# Mutations in a minibinder against a lumazine-binding domain protein

The target was a lumazine-binding domain protein from Candidatus Hydrogenedentes.

Target sequence: MKQAYYIAILSATVILFSGCATTGKGPSDEERIQMTLDQWSAGLVEQDMNKFLGTISESFKAGPAESKEALAEFIRQGIEAGYLDGAEVSREEAQYTLEESSCSVYPVDLMSNAGSVSVELRLTKEEGGWLVSGMEVDGL

Starting binder sequence: QRRRRRRSRFRRRRQRSALLERFRRRIEALREEFERNGGRLSGEERRRLLEEIRRAEKFYELAEEFFA

In silico complex, binder last:
Amino acid sequence: MKQAYYIAILSATVILFSGCATTGKGPSDEERIQMTLDQWSAGLVEQDMNKFLGTISESFKAGPAESKEALAEFIRQGIEAGYLDGAEVSREEAQYTLEESSCSVYPVDLMSNAGSVSVELRLTKEEGGWLVSGMEVDGL
Amino acid sequence: QRRRRRRSRFRRRRQRSALLERFRRRIEALREEFERNGGRLSGEERRRLLEEIRRAEKFYELAEEFFA
């Protein structure tokens, strides 16, 4: 059976090429995206508007007319109305579609005492890092 | 291409309608709780529930504008 040699050769080749690319260069795009999503999530869970808004691009759009300022007011009022009480965020099952300067992340699940929603987040690479630039709500 | 845009807009409108309906149902549930149990609440608990209803209604108005 010659197939065993073929499989062993392929395995060895993959190991040699994948092991050395990540040292010494600062956070990767994937790591920076996770850092932004961690802060986005923590801002909602902690109900910390500054922490949350620090992850939002000035170019943010959530629909035909919504800006970062509109999102800020919407979330602020949601906090005041109790919609984020007991908030948790899970992206455990999220799929990431990473491109050179953008990334889509879906689903991102926001759960609270008021119920749950799933969203798709779009992040864009900007001068200061990866920021959330779009959000689409998936109905339940 | 026009049909695809119309179907995408319809799907987004359906999703927004479902979310707004959920927010509306929470307001209704709070109002029903007040009607059902309001006599059992302390004055402070009653004020908190009424305030919660008012804040939920204000949020709903913003949600309608945000998802318009």

All structures and binding changes described here were predicted by computation, not observed in experiments.

1. The first variant, with isoleucine in place of the binder's Phe23, leucine in place of Phe66, glycine in place of Phe67 and glutamate in place of Ala68, was predicted to bind worse than the starting design, which remained the baseline. Phe23, on helix 1, had rested against target Tyr83, while Phe66 and Phe67, on helix 2, had covered a largely hydrophobic patch including target Leu71, Phe74, Met135 and Val137. The variant could not be placed reliably, but its smaller side chains probably buried less of this surface.

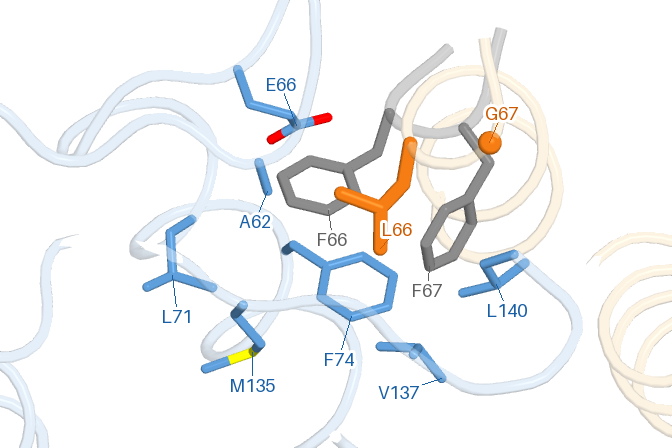
Leucine and glycine in place of binder Phe66 and Phe67, with old side chains gray, new ones orange and target residues, including Leu71, Phe74 and Val137, blue. Here and below, any dashes link polar atoms that lie close in one sampled model; some don't hold up in repeat predictions, and the text doesn't count them.

2. Serine in place of Ala63 and lysine in place of Glu65 left computed binding about the same. Before and after mutation, these helix 2 positions only grazed target Phe74 and Glu66, respectively, which may explain the tolerance. Neither mutation was kept.

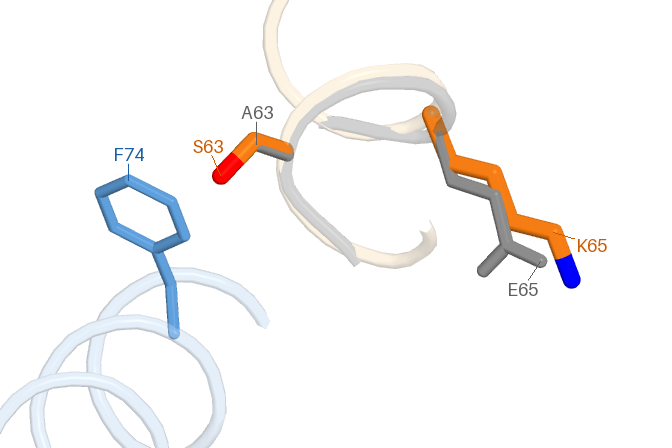
Serine and lysine in place of Ala63 and Glu65, with target Phe74.

3. Computed binding went down sharply with methionine in place of Arg55, tyrosine in place of Phe59, methionine in place of Phe66 and lysine in place of Phe67. In the baseline, Arg55 touched target Ala81, and Phe59 nestled among target Phe74, Gln77, Gly78, Ala81 and Tyr83. No dependable complex emerged. A hydroxyl in that snug site or a charge beside target Phe74 could have been costly, but these helix 2 mutations were not separated.

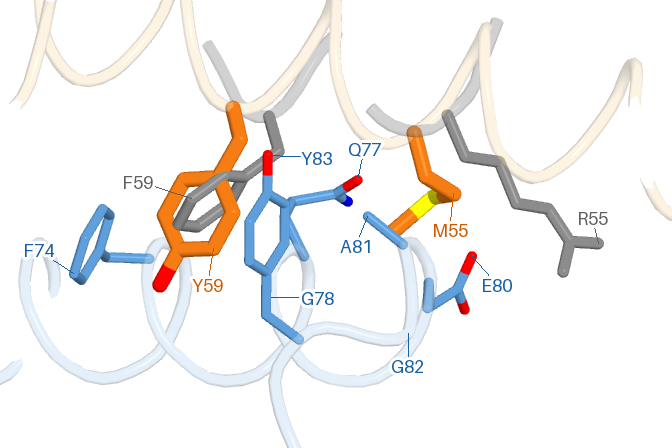
Tyrosine and methionine in place of Phe59 and Arg55, overlaid on the baseline pose, with target Phe74, Ala81 and Tyr83.

4. A variant with leucine in place of Phe59 and glutamine in place of Phe66 underperformed in silico. Both rings had contacted target Phe74. The new contacts were uncertain, although leucine offers less surface and glutamine's polar amide is a poor match for a hydrophobic patch.

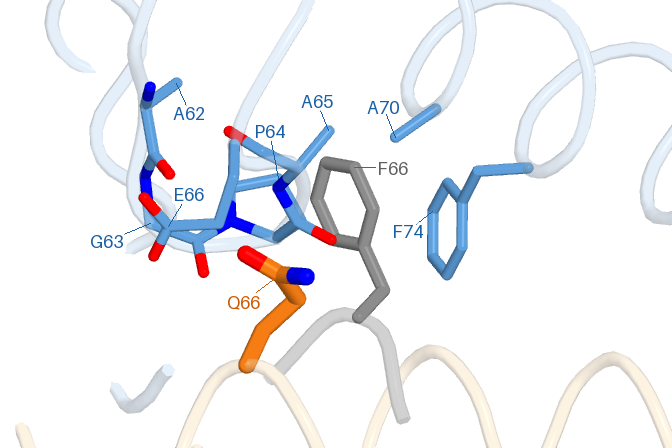
Glutamine in place of Phe66, with target Ala62, Glu66 and Phe74.

5. Histidine in place of Arg12, together with glycine in place of Phe66, was predicted to impair binding. Arg12, on helix 1, had only brushed target Glu136, so the missing ring seemed the likelier cause, though the variant's placement was unclear. Glycine also tends to destabilize helices.

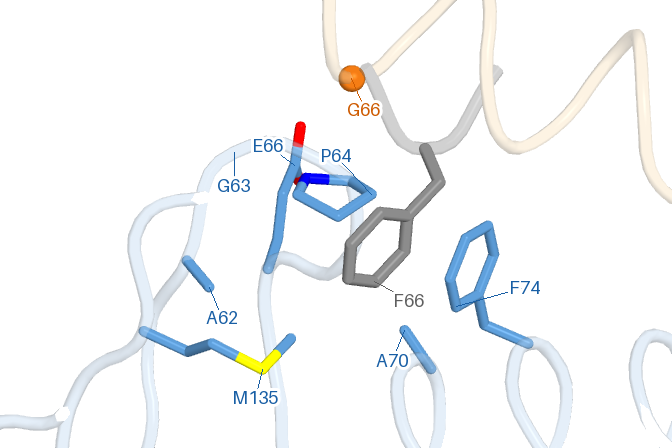
Glycine in place of Phe66, with target Ala62, Phe74 and Met135.

6. Proline in place of Arg3, together with lysine in place of Arg55, was predicted to improve binding, and this variant became the baseline. Position 3, in a loop, made no lasting target contact in either form. Lys55 preserved both the positive charge and the contact with target Ala81, while binder Leu62 gained a contact with target Glu73. Helix 2 may have settled more closely, but the contacts did not show which mutation was responsible.

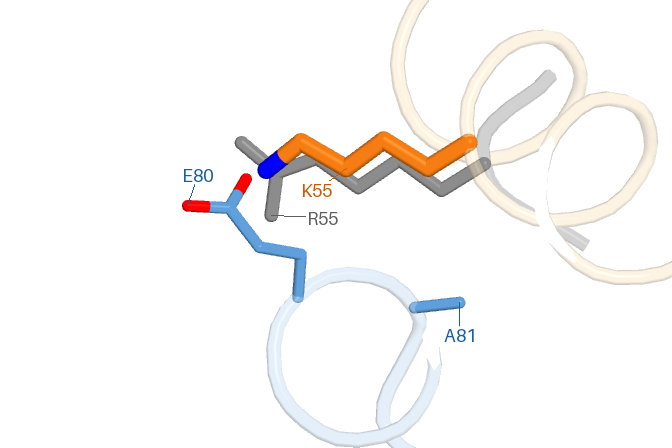
Lysine in place of Arg55, with target Glu80 and Ala81.

7. With threonine in place of Arg11 and aspartate in place of Phe59, the binder was predicted to bind much worse than the new baseline. Arg11, on helix 1, had no regular partner, whereas Phe59 had lain against target Phe74, Gln77, Gly78 and Tyr83. The variant found no convincing orientation, plausibly because a short carboxylate is costly to bury and cannot fill the ring's space.

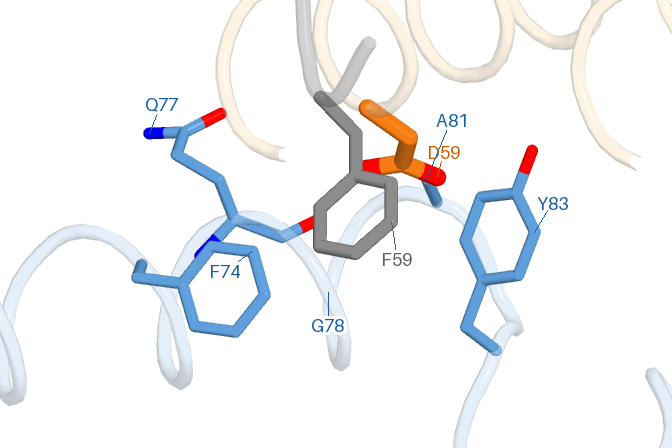
Aspartate in place of Phe59, overlaid on the baseline pose, with target Phe74, Gly78 and Tyr83.

8. Computed binding went down with glutamate in place of Gln15 and leucine in place of Phe66. Position 15, on helix 1, stayed marginally in touch with target Asp138. Leu66 still reached target Glu66 and Phe74 but lost the ring's contacts with Ala62, Leu71 and Met135, suggesting that this site needed reach as well as hydrophobicity.

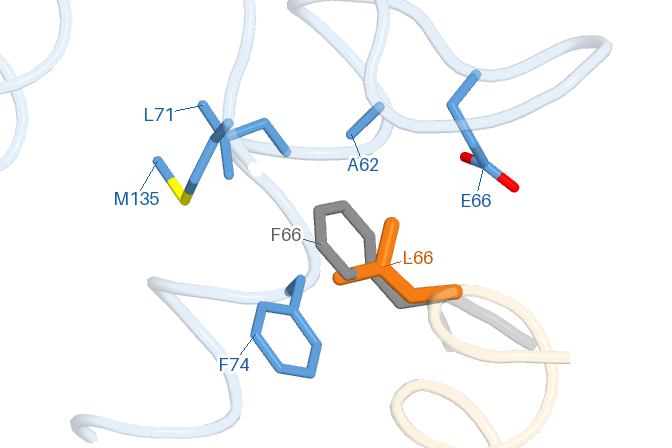
Leucine in place of Phe66, with target Ala62, Leu71, Phe74 and Met135.

9. Glutamate in place of Gln15, now paired with alanine in place of Glu61, made little difference to computed binding and was not retained. The binder shifted, bringing Glu15 against target Gly139, while position 61 on helix 2 remained without a steady partner. This pointed to Leu66 as the main liability in variant 8.

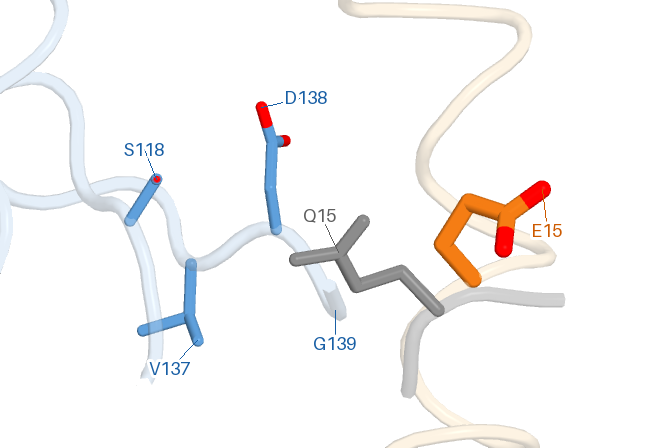
Glutamate in place of Gln15, with target Val137, Asp138 and Gly139.

10. A variant carrying tyrosine in place of Gln15, aspartate in place of Phe59, isoleucine in place of Leu62 and histidine in place of Glu65 underperformed badly in silico. Its interface was unresolved. As in variant 7, a charge replaced the ring between target Phe74 and Tyr83, a likely cause, though disturbing Leu62's contacts with target Glu73, Phe74 and Gln77 may have contributed.

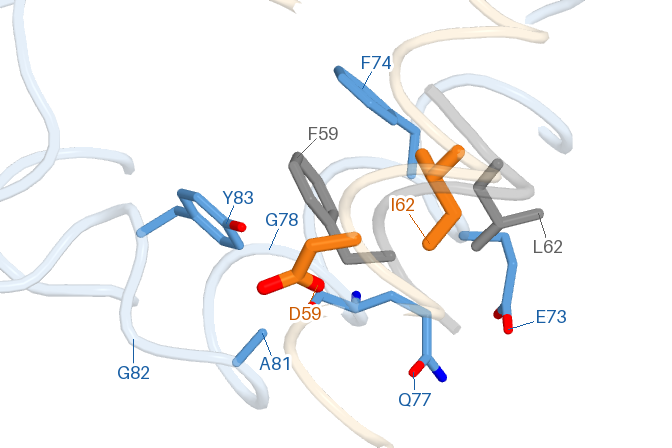
Aspartate and isoleucine in place of Phe59 and Leu62, overlaid on the baseline pose, with target Glu73, Phe74 and Tyr83.

11. Lysine in place of both Gln15 and Phe59 was predicted to impair binding severely. Gln15 had merely skimmed target Val137 and Asp138, making the loss of Phe59 the stronger suspect. Although no trustworthy structure resulted, the site around target Phe74 and Gly78 appeared to accept a positive charge no more readily than a negative one.

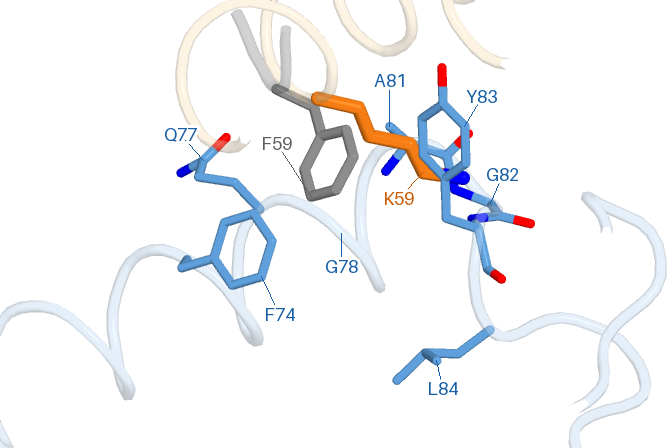
Lysine in place of Phe59, overlaid on the baseline pose, with target Phe74, Gly78 and Tyr83.

12. Tryptophan in place of Arg26, asparagine in place of Lys55, lysine in place of Leu62 and methionine in place of Phe67 sent computed binding steeply down. Arg26, on helix 1, had hydrogen-bonded to the backbone of target Ala81 and leaned on Tyr83, an arrangement that a rigid indole might not reproduce. Lys62 also put a charge where leucine had met target Phe74. With the new geometry uncertain, no single mutation could be blamed.

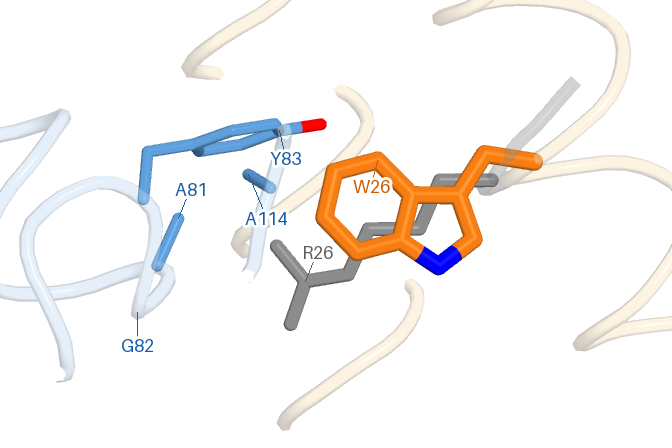
Tryptophan in place of Arg26, overlaid on the baseline pose, with target Ala81 and Tyr83.

13. The variant with leucine in place of Arg26 and isoleucine in place of Lys55 was predicted to bind far worse. Both original residues had contacted target Ala81, and their replacements could not be located with confidence. Leucine's side chain cannot donate a hydrogen bond, so losing arginine's link to the target backbone was a reasonable explanation, though Ile55 may also have mattered.

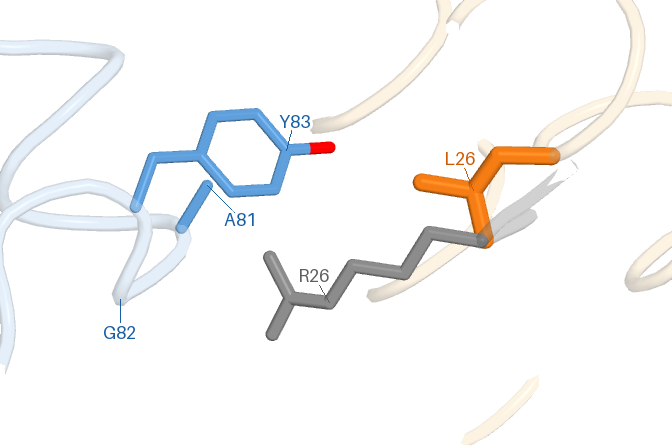
Leucine in place of Arg26, with target Ala81, Gly82 and Tyr83.

14. Methionine in place of both Arg12 and Arg26, phenylalanine in place of Leu62 and tyrosine in place of Phe67 were together predicted to impair binding greatly. The side chain that bonded to target Ala81 was again removed, and the larger residues at 62 and 67 may have crowded target Phe74. No reliable complex was available to check either idea.

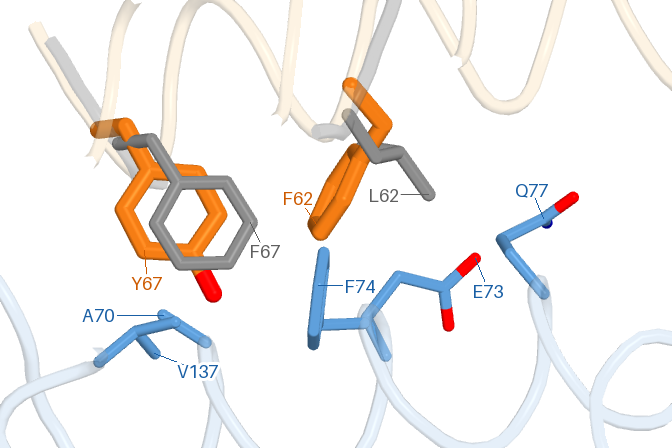
Phenylalanine and tyrosine in place of Leu62 and Phe67, with target Glu73, Phe74 and Val137.

15. With tryptophan in place of Arg12, arginine in place of Lys55, glutamate in place of Lys58 and tyrosine in place of Phe59, the binder strongly underperformed in silico. Lys58, on helix 2, had lain along target Gln77, and its charge was now reversed near an acidic target helix. The pose was undetermined, but the result echoed variant 3, consistent with a hydroxyl fitting poorly at position 59.

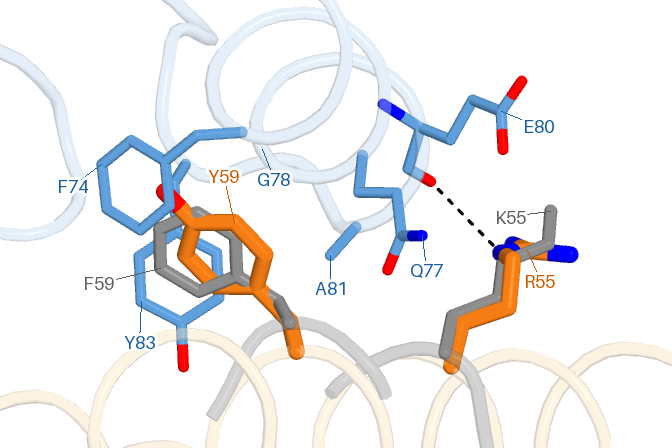
Tyrosine and arginine in place of Phe59 and Lys55, with target Phe74, Glu80 and Tyr83.

16. Computed binding went down markedly with valine in place of Arg11, methionine in place of Gln15, isoleucine in place of Phe23 and tyrosine in place of Glu65. Of the original residues, only Phe23 had made substantial contact, with target Tyr83. Losing that aromatic pairing, as in variant 1, may have been the cause, although the variant had no well-defined position on the target.

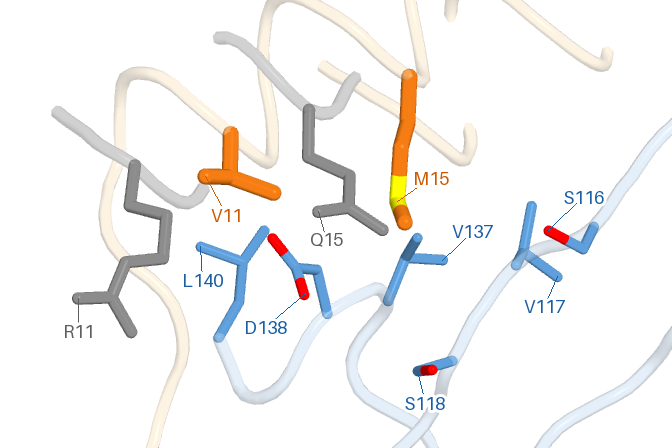
Methionine and valine in place of Gln15 and Arg11, with target Val137, Asp138 and Leu140.

17. Computed binding went up markedly with leucine in place of Arg7, glutamine in place of Glu52, valine in place of Leu62 and leucine in place of Phe67, and all were kept. Leu7 gave a previously unengaged loop position a contact with target Asp138, while position 52 on helix 2 still had no steady partner. Val62 preserved the contacts with target Glu73, Phe74 and Gln77. Leu67 gave up target Phe74 and only grazed Val137, and binder Phe66 lost target Ala62. Helix 1, however, gained contacts: Arg12 met target Glu136, Gln15 hydrogen-bonded to the backbone of target Gly139, and Leu19 settled against target Val137. The smaller residues at 62 and 67 may have let this helix approach the target strand, but no mutation was tested alone.

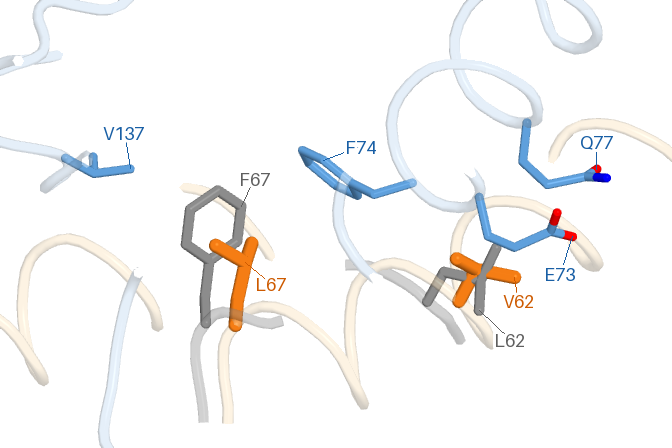
Valine and leucine in place of Leu62 and Phe67, with target Glu73, Phe74, Gln77 and Val137.

Variant 17 was the best design overall and was predicted to bind far better than the start, with a confidently modelled interface. It combined Pro3 and Lys55 from variant 6 with Leu7, Gln52, Val62 and Leu67.

Final binder sequence: QRPRRRLSRFRRRRQRSALLERFRRRIEALREEFERNGGRLSGEERRRLLEQIRKAEKFYEVAEEFLA

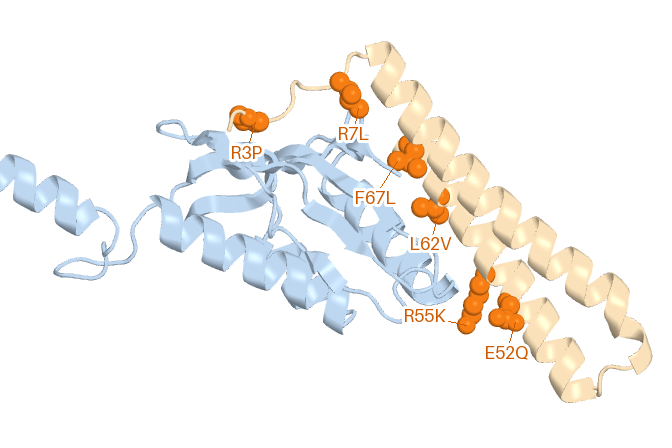
The final complex, with the target pale blue, the binder pale orange and side chains that differ from the start as orange spheres.

The predictions favored a binder with phenylalanines flanking target Phe74: Phe59 toward target Gly78 and Tyr83, and Phe66 toward target Phe60, Leu71 and Met135. They also favored an aromatic ring at binder position 23 and arginine at 26, both against target Tyr83, with the arginine bonding to the Ala81 backbone. Lysines at 55 and 58 suited the surface around target Gln77, Glu80 and Ala81, and modest aliphatic side chains sufficed at 62 and 67.

Along the target strand and nearby residues, the best model used Arg12 and Arg16 for salt bridges to target Glu136, Gln15 and Arg22 for hydrogen bonds to the backbone of target Gly139 and Ser116, and leucines at 7 and 19 for close packing. The predictions argued against charged, hydroxyl-bearing or smaller residues at 59, smaller or polar residues at 66, and replacing Phe23 or Arg26, although each of these lessons came from variants with more than one mutation.